# Mutations in a minibinder against a Sel1 repeat protein

The target is a Sel1 repeat-containing protein from Alphaproteobacteria.

Target sequence: MFERGAALGDDYCMSRLAHMFDVGTGVPVDKDRAMRLYRRAWRIGRNIAAGNNIAILYRERGNLRAMFQWFTRVAETGDGSAQLDIAKCYLDGTGVRADRQMALRSLTAAVRSDYISEYEREEAQALLATLSLKAV

Starting binder: LERKLRALRVGLDNLPFGVTKAVRNVGWEIEQAIERGGDKEKLEKAAEAKDRFAEAFKKLYIKASKAYDELVEAAS

The two are predicted to dock like this:
Amino acid sequence: MFERGAALGDDYCMSRLAHMFDVGTGVPVDKDRAMRLYRRAWRIGRNIAAGNNIAILYRERGNLRAMFQWFTRVAETGDGSAQLDIAKCYLDGTGVRADRQMALRSLTAAVRSDYISEYEREEAQALLATLSLKAV
Amino acid sequence: LERKLRALRVGLDNLPFGVTKAVRNVGWEIEQAIERGGDKEKLEKAAEAKDRFAEAFKKLYIKASKAYDELVEAAS
Repeated sequence: MFERGAALGDDYCMSRLAHMFDVGTGVPVDKDRAMRLYRRAWRIGRNIAAGNNIAILYRERGNLRAMFQWFTRVAETGDGSAQLDIAKCYLDGTGVRADRQMALRSLTAAVRSDYISEYEREEAQALLATLSLKAV
Repeated sequence: LERKLRALRVGLDNLPFGVTKAVRNVGWEIEQAIERGGDKEKLEKAAEAKDRFAEAFKKLYIKASKAYDELVEAAS
């Protein structure tokens, strides 16, 4: 269990414990406790998993502006998954005013990131190619 | 041995974050498709299947975590 590591201030363990409450792994779902633990993990170690999940929790709450702001914070660390997420937000105006140029910048960063899955990189590449063709 | 077991634990711990983010993004896209006038009955069935997948994965992760604990105990 990650409870002891979280009590000692380990952001790795804290984000794991938060996720268990977030999805109900071995404990009942408790979204408020998950949010508090994710926020602490971000505060003490800029835990990327925590930052991404804070954004997703705000999305579930319908606060799309806060979702976008949190994905942006995570994207600024170089996380390609979050860079792809904010690019989609810019493309369709979710949580932010639609902005094609910012979408292009975010997609370019996502494609180049070392911290993105191959599936996400392929999606970013496809979106980038589509937008670049329209510009020509 | 101890180093290898730690690496396995880290790999096991990372799986839920990636799977859960992907599943939630599928759910979000289903919700957006319904809002844009998609086939609501079909999309709601897809959302139910997504929820069943998430529950199945959670059960598998719990079993894998228990098996890992047994591996560590046997190796100690």

All structures and binding outcomes here are model predictions, not measurements.

## The first helix at target His19 and Asp85

Step 1, V10K/F17R/N25D/I62T, is predicted to diminish binding sharply relative to the starting design, which remains the incumbent. In that design, binder Phe17 lies against target Ser15, Arg16, His19 and Ala49, and binder Asn25 hydrogen-bonds to target Arg59. The variant has no reliable pose, and no single mutation can be blamed.

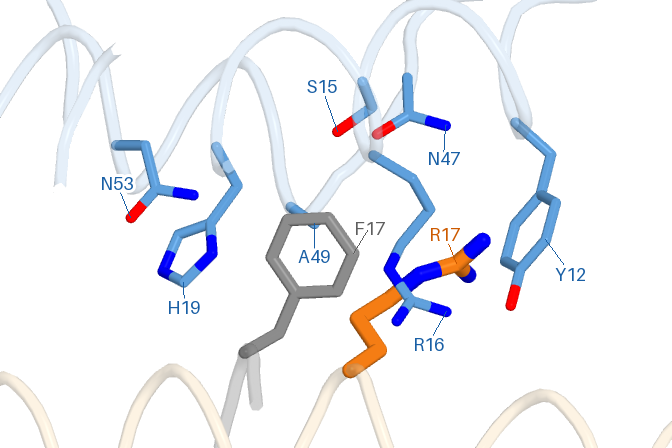
F17R near target Arg16, His19 and Ala49, with the old side chain gray, the new one orange and target residues blue. Only one of the repeated predictions is pictured each time, with dashes for its possible hydrogen bonds; the text goes by what most predictions agree on, which may be fewer bonds.

Step 2 tests F17V alone, and the modelled interface deteriorates severely. The model cannot place this binder with confidence. Valine is short and branches next to the backbone, so it probably cannot fill the space that phenylalanine occupies.

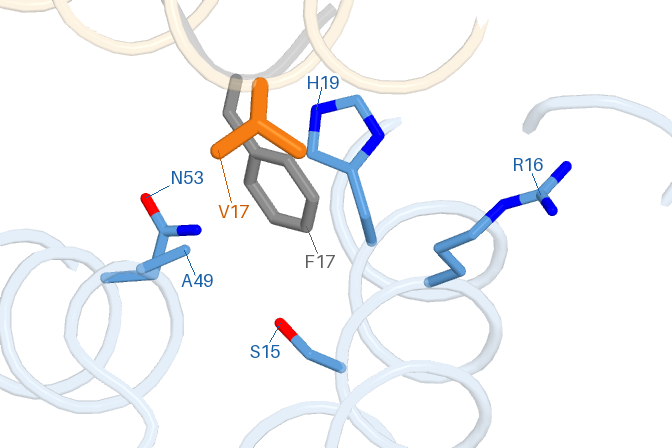
F17V beside target Ser15, Arg16, His19 and Ala49.

With K21Q in step 3, the design is far less likely to bind, by the model. Binder Lys21 forms a salt bridge with target Asp85, hydrogen-bonds to Asn52 and Ser81, and rests on Ile56. Glutamine can donate hydrogen bonds but is shorter and uncharged, which may explain why no dependable pose emerges.

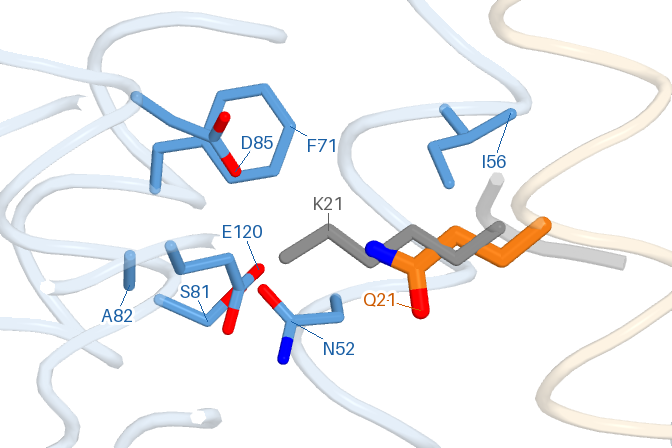
K21Q among target Asn52, Ile56, Ser81 and Asp85.

Step 4, F17I/I62M, is predicted to diminish binding. It replaces both the binder's Phe17 ring and Ile62, which contacts target Thr25 from the second helix. The resulting pose is uncertain, and the two effects cannot be separated.

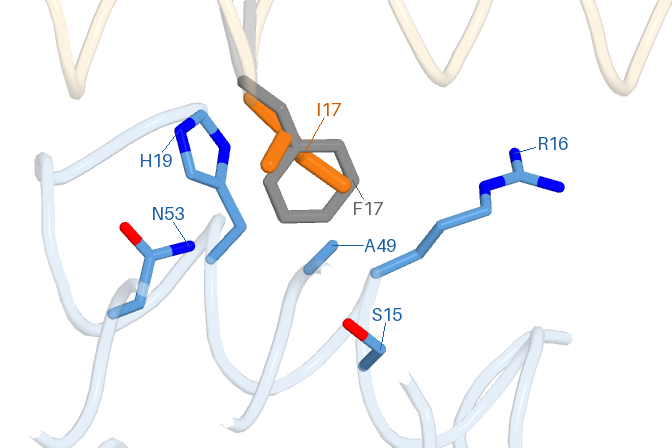
F17I near target Arg16, His19 and Ala49.

In step 5, E2T/D13W/F17L/E35K, the modelled interface improves, and this variant becomes the incumbent. Binder Asp13 had hydrogen-bonded to target Tyr12 and leaned on Phe2 and Arg16. Trp13 lays its broad ring against Tyr12 and Arg16 and hydrogen-bonds to the Tyr12 backbone. Binder Leu17 keeps the phenylalanine's partners and adds a backbone hydrogen bond to target Asn53.

Binder Val10 and Asn14 also settle onto target Tyr12, while binder positions 2 and 35 make no lasting contact. Better packing around Tyr12 is a plausible cause, but the gain belongs to the mutations as a group.

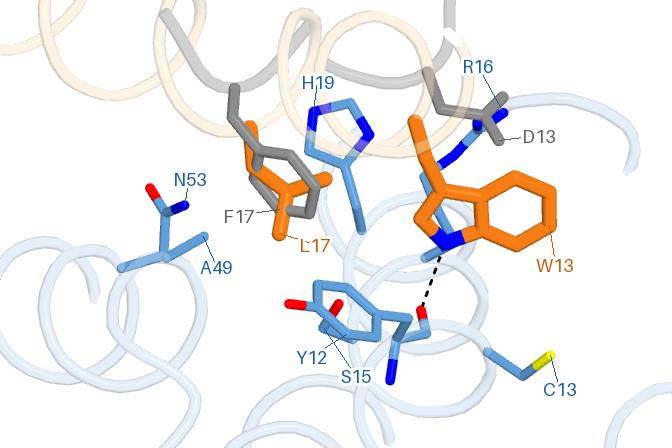
D13W and F17L with target Tyr12, Arg16, His19 and Ala49.

Step 6 introduces W13A/N14L, which is less likely to bind than the incumbent, by the model. Binder Leu14 touches target Tyr12 as asparagine did. Ala13 still meets target Arg16 but loses Tyr12, suggesting that the missing ring is the main cost.

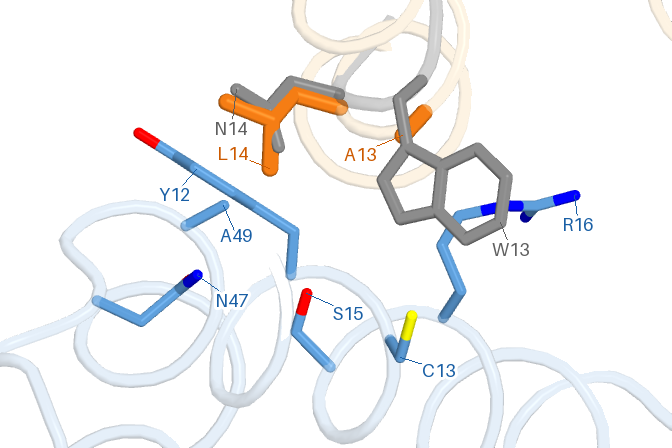
W13A and N14L beside target Tyr12 and Arg16.

K21S, in step 7, is predicted to diminish binding greatly. Binder Ser21 only grazes target Asn53 and Ile56, giving up lysine's bonds to Asn52, Ser81 and Asp85. Hydrogen bonds from binder positions 13, 17 and 25 vanish too, so the long, charged side chain appears to steady much of the helix.

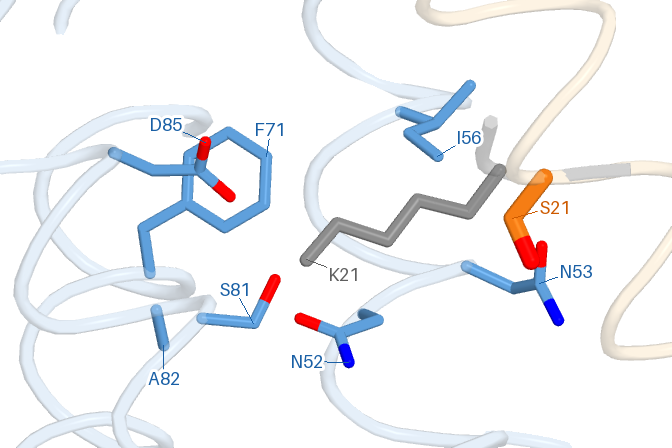
K21S with target Asn52, Ile56, Ser81 and Asp85.

After step 8, L17F/T20A, the modelled interface deteriorates markedly. Binder Phe17 covers the same target residues as leucine but lacks the backbone hydrogen bond to Asn53. Binder Thr20 had packed and hydrogen-bonded against target His19, which alanine hardly reaches, and binder Pro16 loses its bond to that histidine as well. A loosened hold on His19 may be responsible, though neither mutation is isolated here.

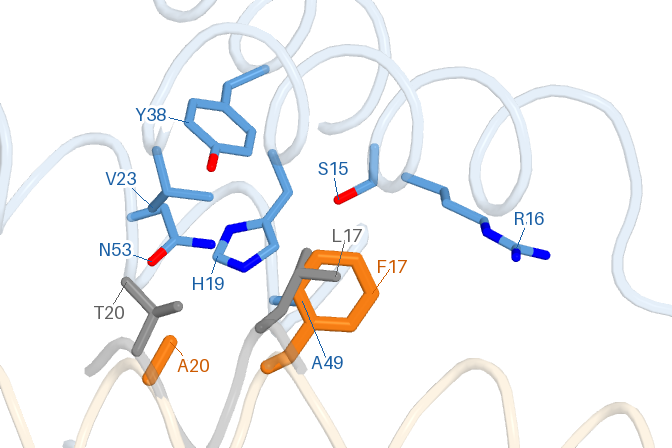
L17F and T20A near target His19, Ala49 and Asn53.

## Both helices and the surface around target Arg16

Step 9, P16Q/Y61M, is predicted to boost binding and is carried forward as the incumbent. Binder Gln16 lies against target His19, where proline offered a backbone hydrogen bond. Binder Tyr61 had hydrogen-bonded to target Arg16, whereas Met61 has no stable partner.

Binder Trp13 gives up its hydrogen bond to target Tyr12 but spreads onto Ser15 and His19, and binder Leu17 now rests only on target Ala49. Removing a mid-helix proline generally favors regular helical geometry and might permit this rearrangement, but the mutations are tested only together.

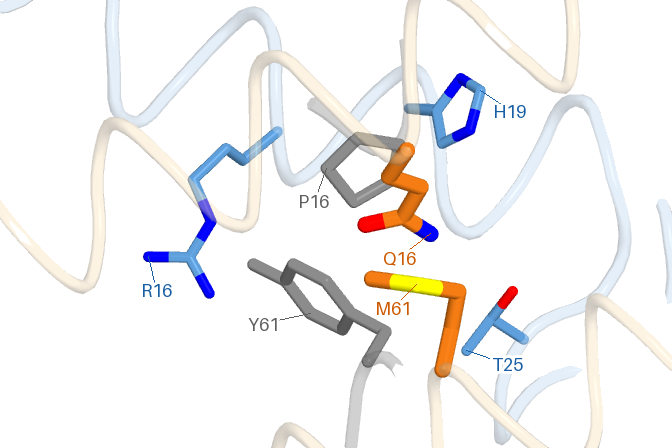
P16Q and Y61M with target Arg16, His19 and Thr25.

For step 10, L17W/T20S/K21R/W28D, the model finds binding much less likely. No trustworthy pose results. Besides altering the binder's contacts with target Ala49, His19 and Asp85, the set swaps binder Trp28, which covers target Arg59 and Leu64, for a small acid. Any of these changes could contribute.

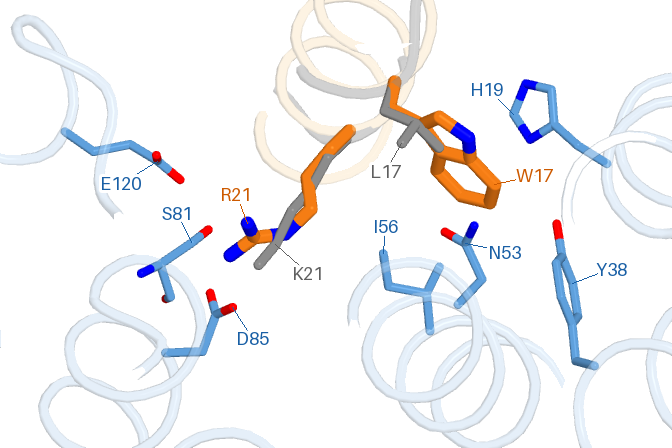
K21R and L17W, overlaid on the earlier design's pose, near target His19, Ile56 and Asp85.

Step 11 makes the single mutation K50A, and the modelled interface deteriorates. Neither lysine nor alanine at this position in the binder's second helix touches the target consistently, so the contacts do not explain the result.

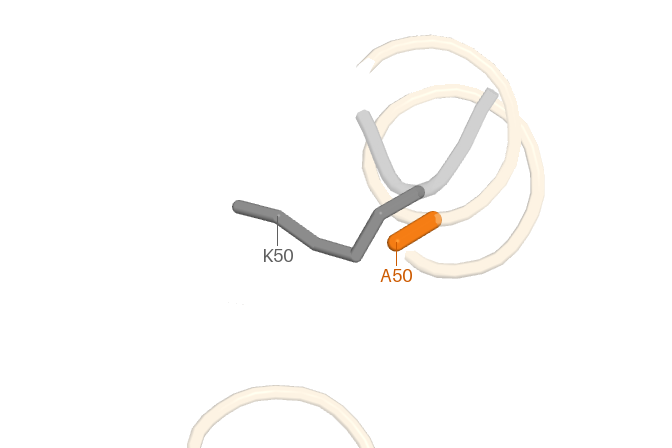
K50A, with no target residue near enough to be drawn.

V10T/T20S/K21S/K58R, in step 12, is predicted to diminish binding substantially. The incumbent uses these positions to reach target Tyr12, His19, Asp85 and the Val23 backbone, respectively, and the variant has no convincing pose. K21S was very costly alone in step 7 and could suffice to explain this.

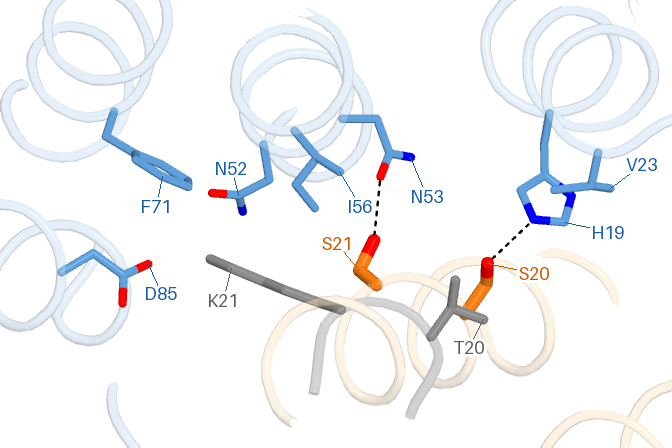
K21S and T20S near target His19, Asn52 and Asp85.

Step 13, W13V/L17T, leaves the design far less likely to bind, by the model. Binder Thr17 retains leucine's contact with target Ala49. Val13, however, merely brushes target Tyr12, where tryptophan spanned Tyr12, Ser15, Arg16 and His19. That lost coverage is the most apparent cause, although the polar threonine may add to it.

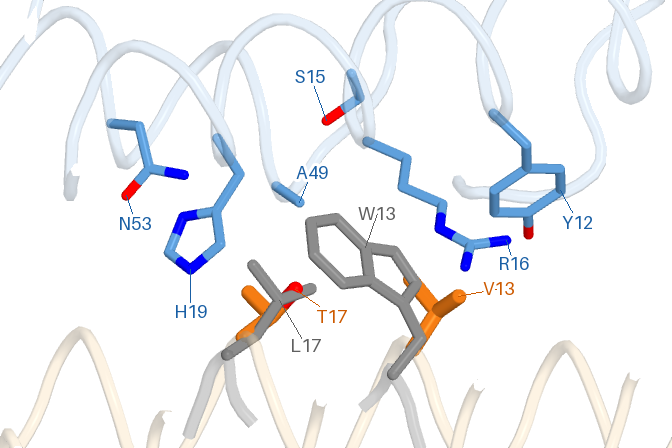
W13V and L17T with target Tyr12, Arg16, His19 and Ala49.

## Charged and aromatic contacts along the first helix

The modelled interface deteriorates in step 14, with R9H/V10S/L17R/E29D. Binder Arg9 sits close to the like-charged target Arg16, whereas His9 hydrogen-bonds to it and also meets Phe2. Binder Arg17 still reaches target Ala49. However, binder Ser10 nearly loses valine's contact with target Tyr12, and Asp29, shorter than glutamate, drops the salt bridge to target Lys88. These losses may outweigh the new bond.

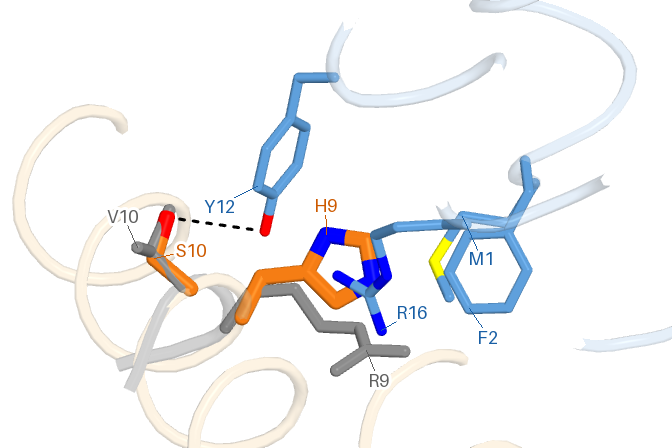
R9H and V10S beside target Phe2, Tyr12 and Arg16.

Step 15, Q16F, is predicted to diminish binding steeply. Binder Gln16 rests on target His19, but phenylalanine finds no steady contact. The bulky, rigid ring may be unable to settle into this spot, so extra hydrophobic surface brings no benefit.

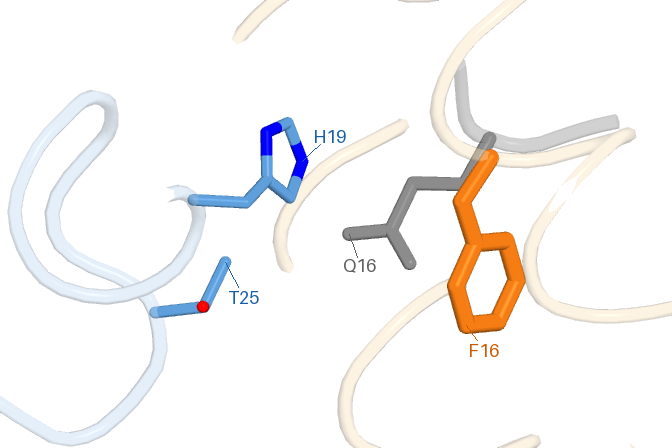
Q16F near target His19 and Thr25.

With R9D/K21Y in step 16, binding is less likely, by the model. Binder Asp9 turns the like-charge pairing with target Arg16 into a salt bridge. Binder Tyr21 keeps contact with target Ile56 and hydrogen-bonds to Asp85, but lacks lysine's charge and its bonds to Asn52 and Ser81. The new salt bridge seemingly cannot compensate.

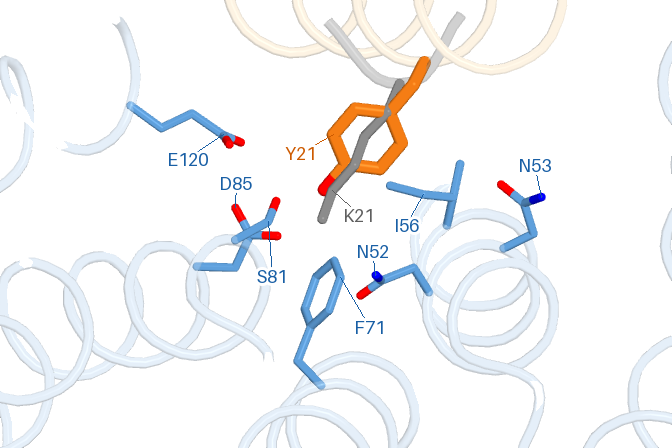
K21Y among target Asn52, Ile56, Ser81 and Asp85.

In step 17, K21Y/I62Y, the modelled interface deteriorates drastically, leaving no well-defined pose. The binder again lacks its lysine at target Asp85, and a larger ring replaces the isoleucine that faces target Thr25. The drop exceeds that of step 16, which could reflect either Tyr62 or the absence of Asp9.

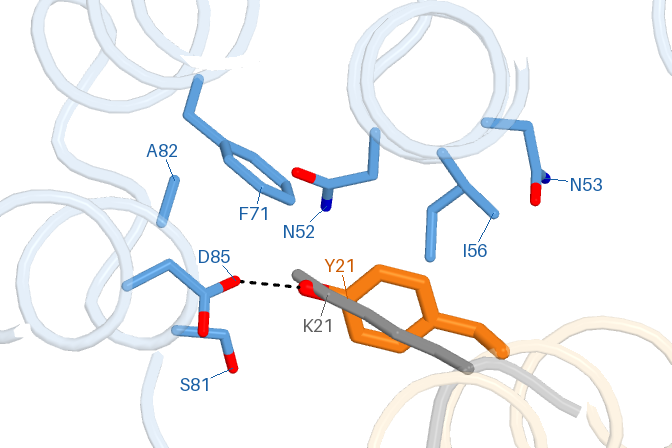
K21Y with target Asn52, Ser81 and Asp85.

Step 18, W13L/Q16R, is predicted to diminish binding heavily. Both binder positions contact target His19 in the incumbent, and the model cannot dock the variant reliably. Leucine offers less surface than tryptophan, and the new arginine might be repelled by target Arg16, though neither explanation is tested separately.

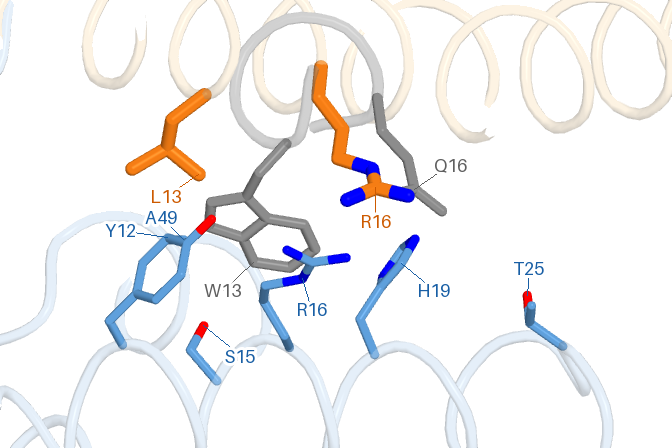
W13L and Q16R near target Tyr12, Arg16 and His19.

Step 19, L17F, is predicted to boost binding and becomes the incumbent. Binder Leu17 touches only target Ala49, while the larger phenylalanine extends to Asn52 and Asn53. Binder Trp13 now reaches target Ala49, Lys21 gains packing against Asn52, and Arg24 hydrogen-bonds to Asn53, suggesting a snugger fit overall. The same mutation fared poorly in step 8, so either T20A or the earlier background, with Pro16 and Tyr61, probably accounts for that result.

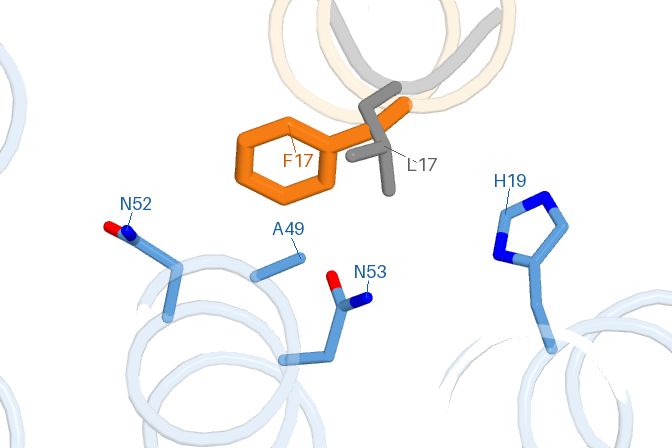
L17F with target His19, Ala49, Asn52 and Asn53.

## What the target wants from a binder

The best design overall comes from step 19. It carries E2T/D13W/P16Q/E35K/Y61M, with position 17 restored to phenylalanine. By the model, it is far more likely to bind than the starting design, and its interface is predicted with confidence.

Final binder: LTRKLRALRVGLWNLQFGVTKAVRNVGWEIEQAIKRGGDKEKLEKAAEAKDRFAEAFKKLMIKASKAYDELVEAAS

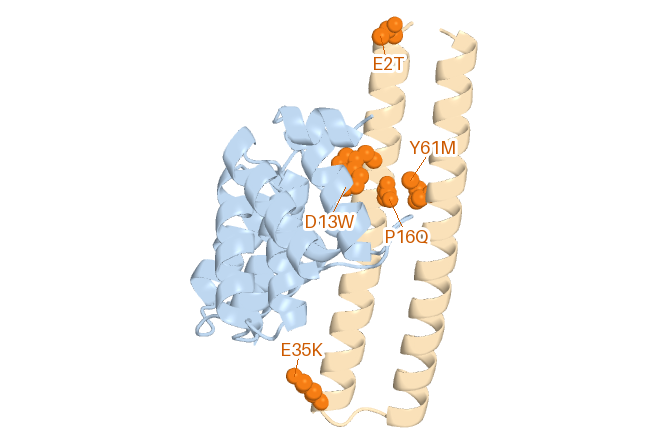
The whole final complex, with the target pale blue, the binder pale orange and side chains that differ from the start as orange spheres.

The predictions favor an interface carried mainly by the binder's first helix. Position 21 wants lysine, whose length and charge suit target Asp85, Asn52 and Ser81; every variant replacing it fares worse. Position 13 favors tryptophan, spread from target Tyr12 to His19 and Ala49, although it is never varied alone. Position 17 prefers phenylalanine against target Ala49, Asn52 and Asn53, with leucine a workable alternative. Gln16 and Thr20 accompany the best predicted fit at target His19.

Other contacts persist without being tested individually. Binder Val10 meets target Tyr12, Arg24 pairs with target Asp22 and Glu60, Trp28 covers target Arg59 and Leu64, and Glu29 pairs with target Lys88. From the second helix, Lys58 and Ile62 reach target Val23 and Thr25.

The predictions argue against smaller side chains at binder position 13, valine or similar branched residues at 17, phenylalanine at 16 and alanine at 50. Above all, they disfavor giving up the lysine at 21, even when a new salt bridge is gained elsewhere.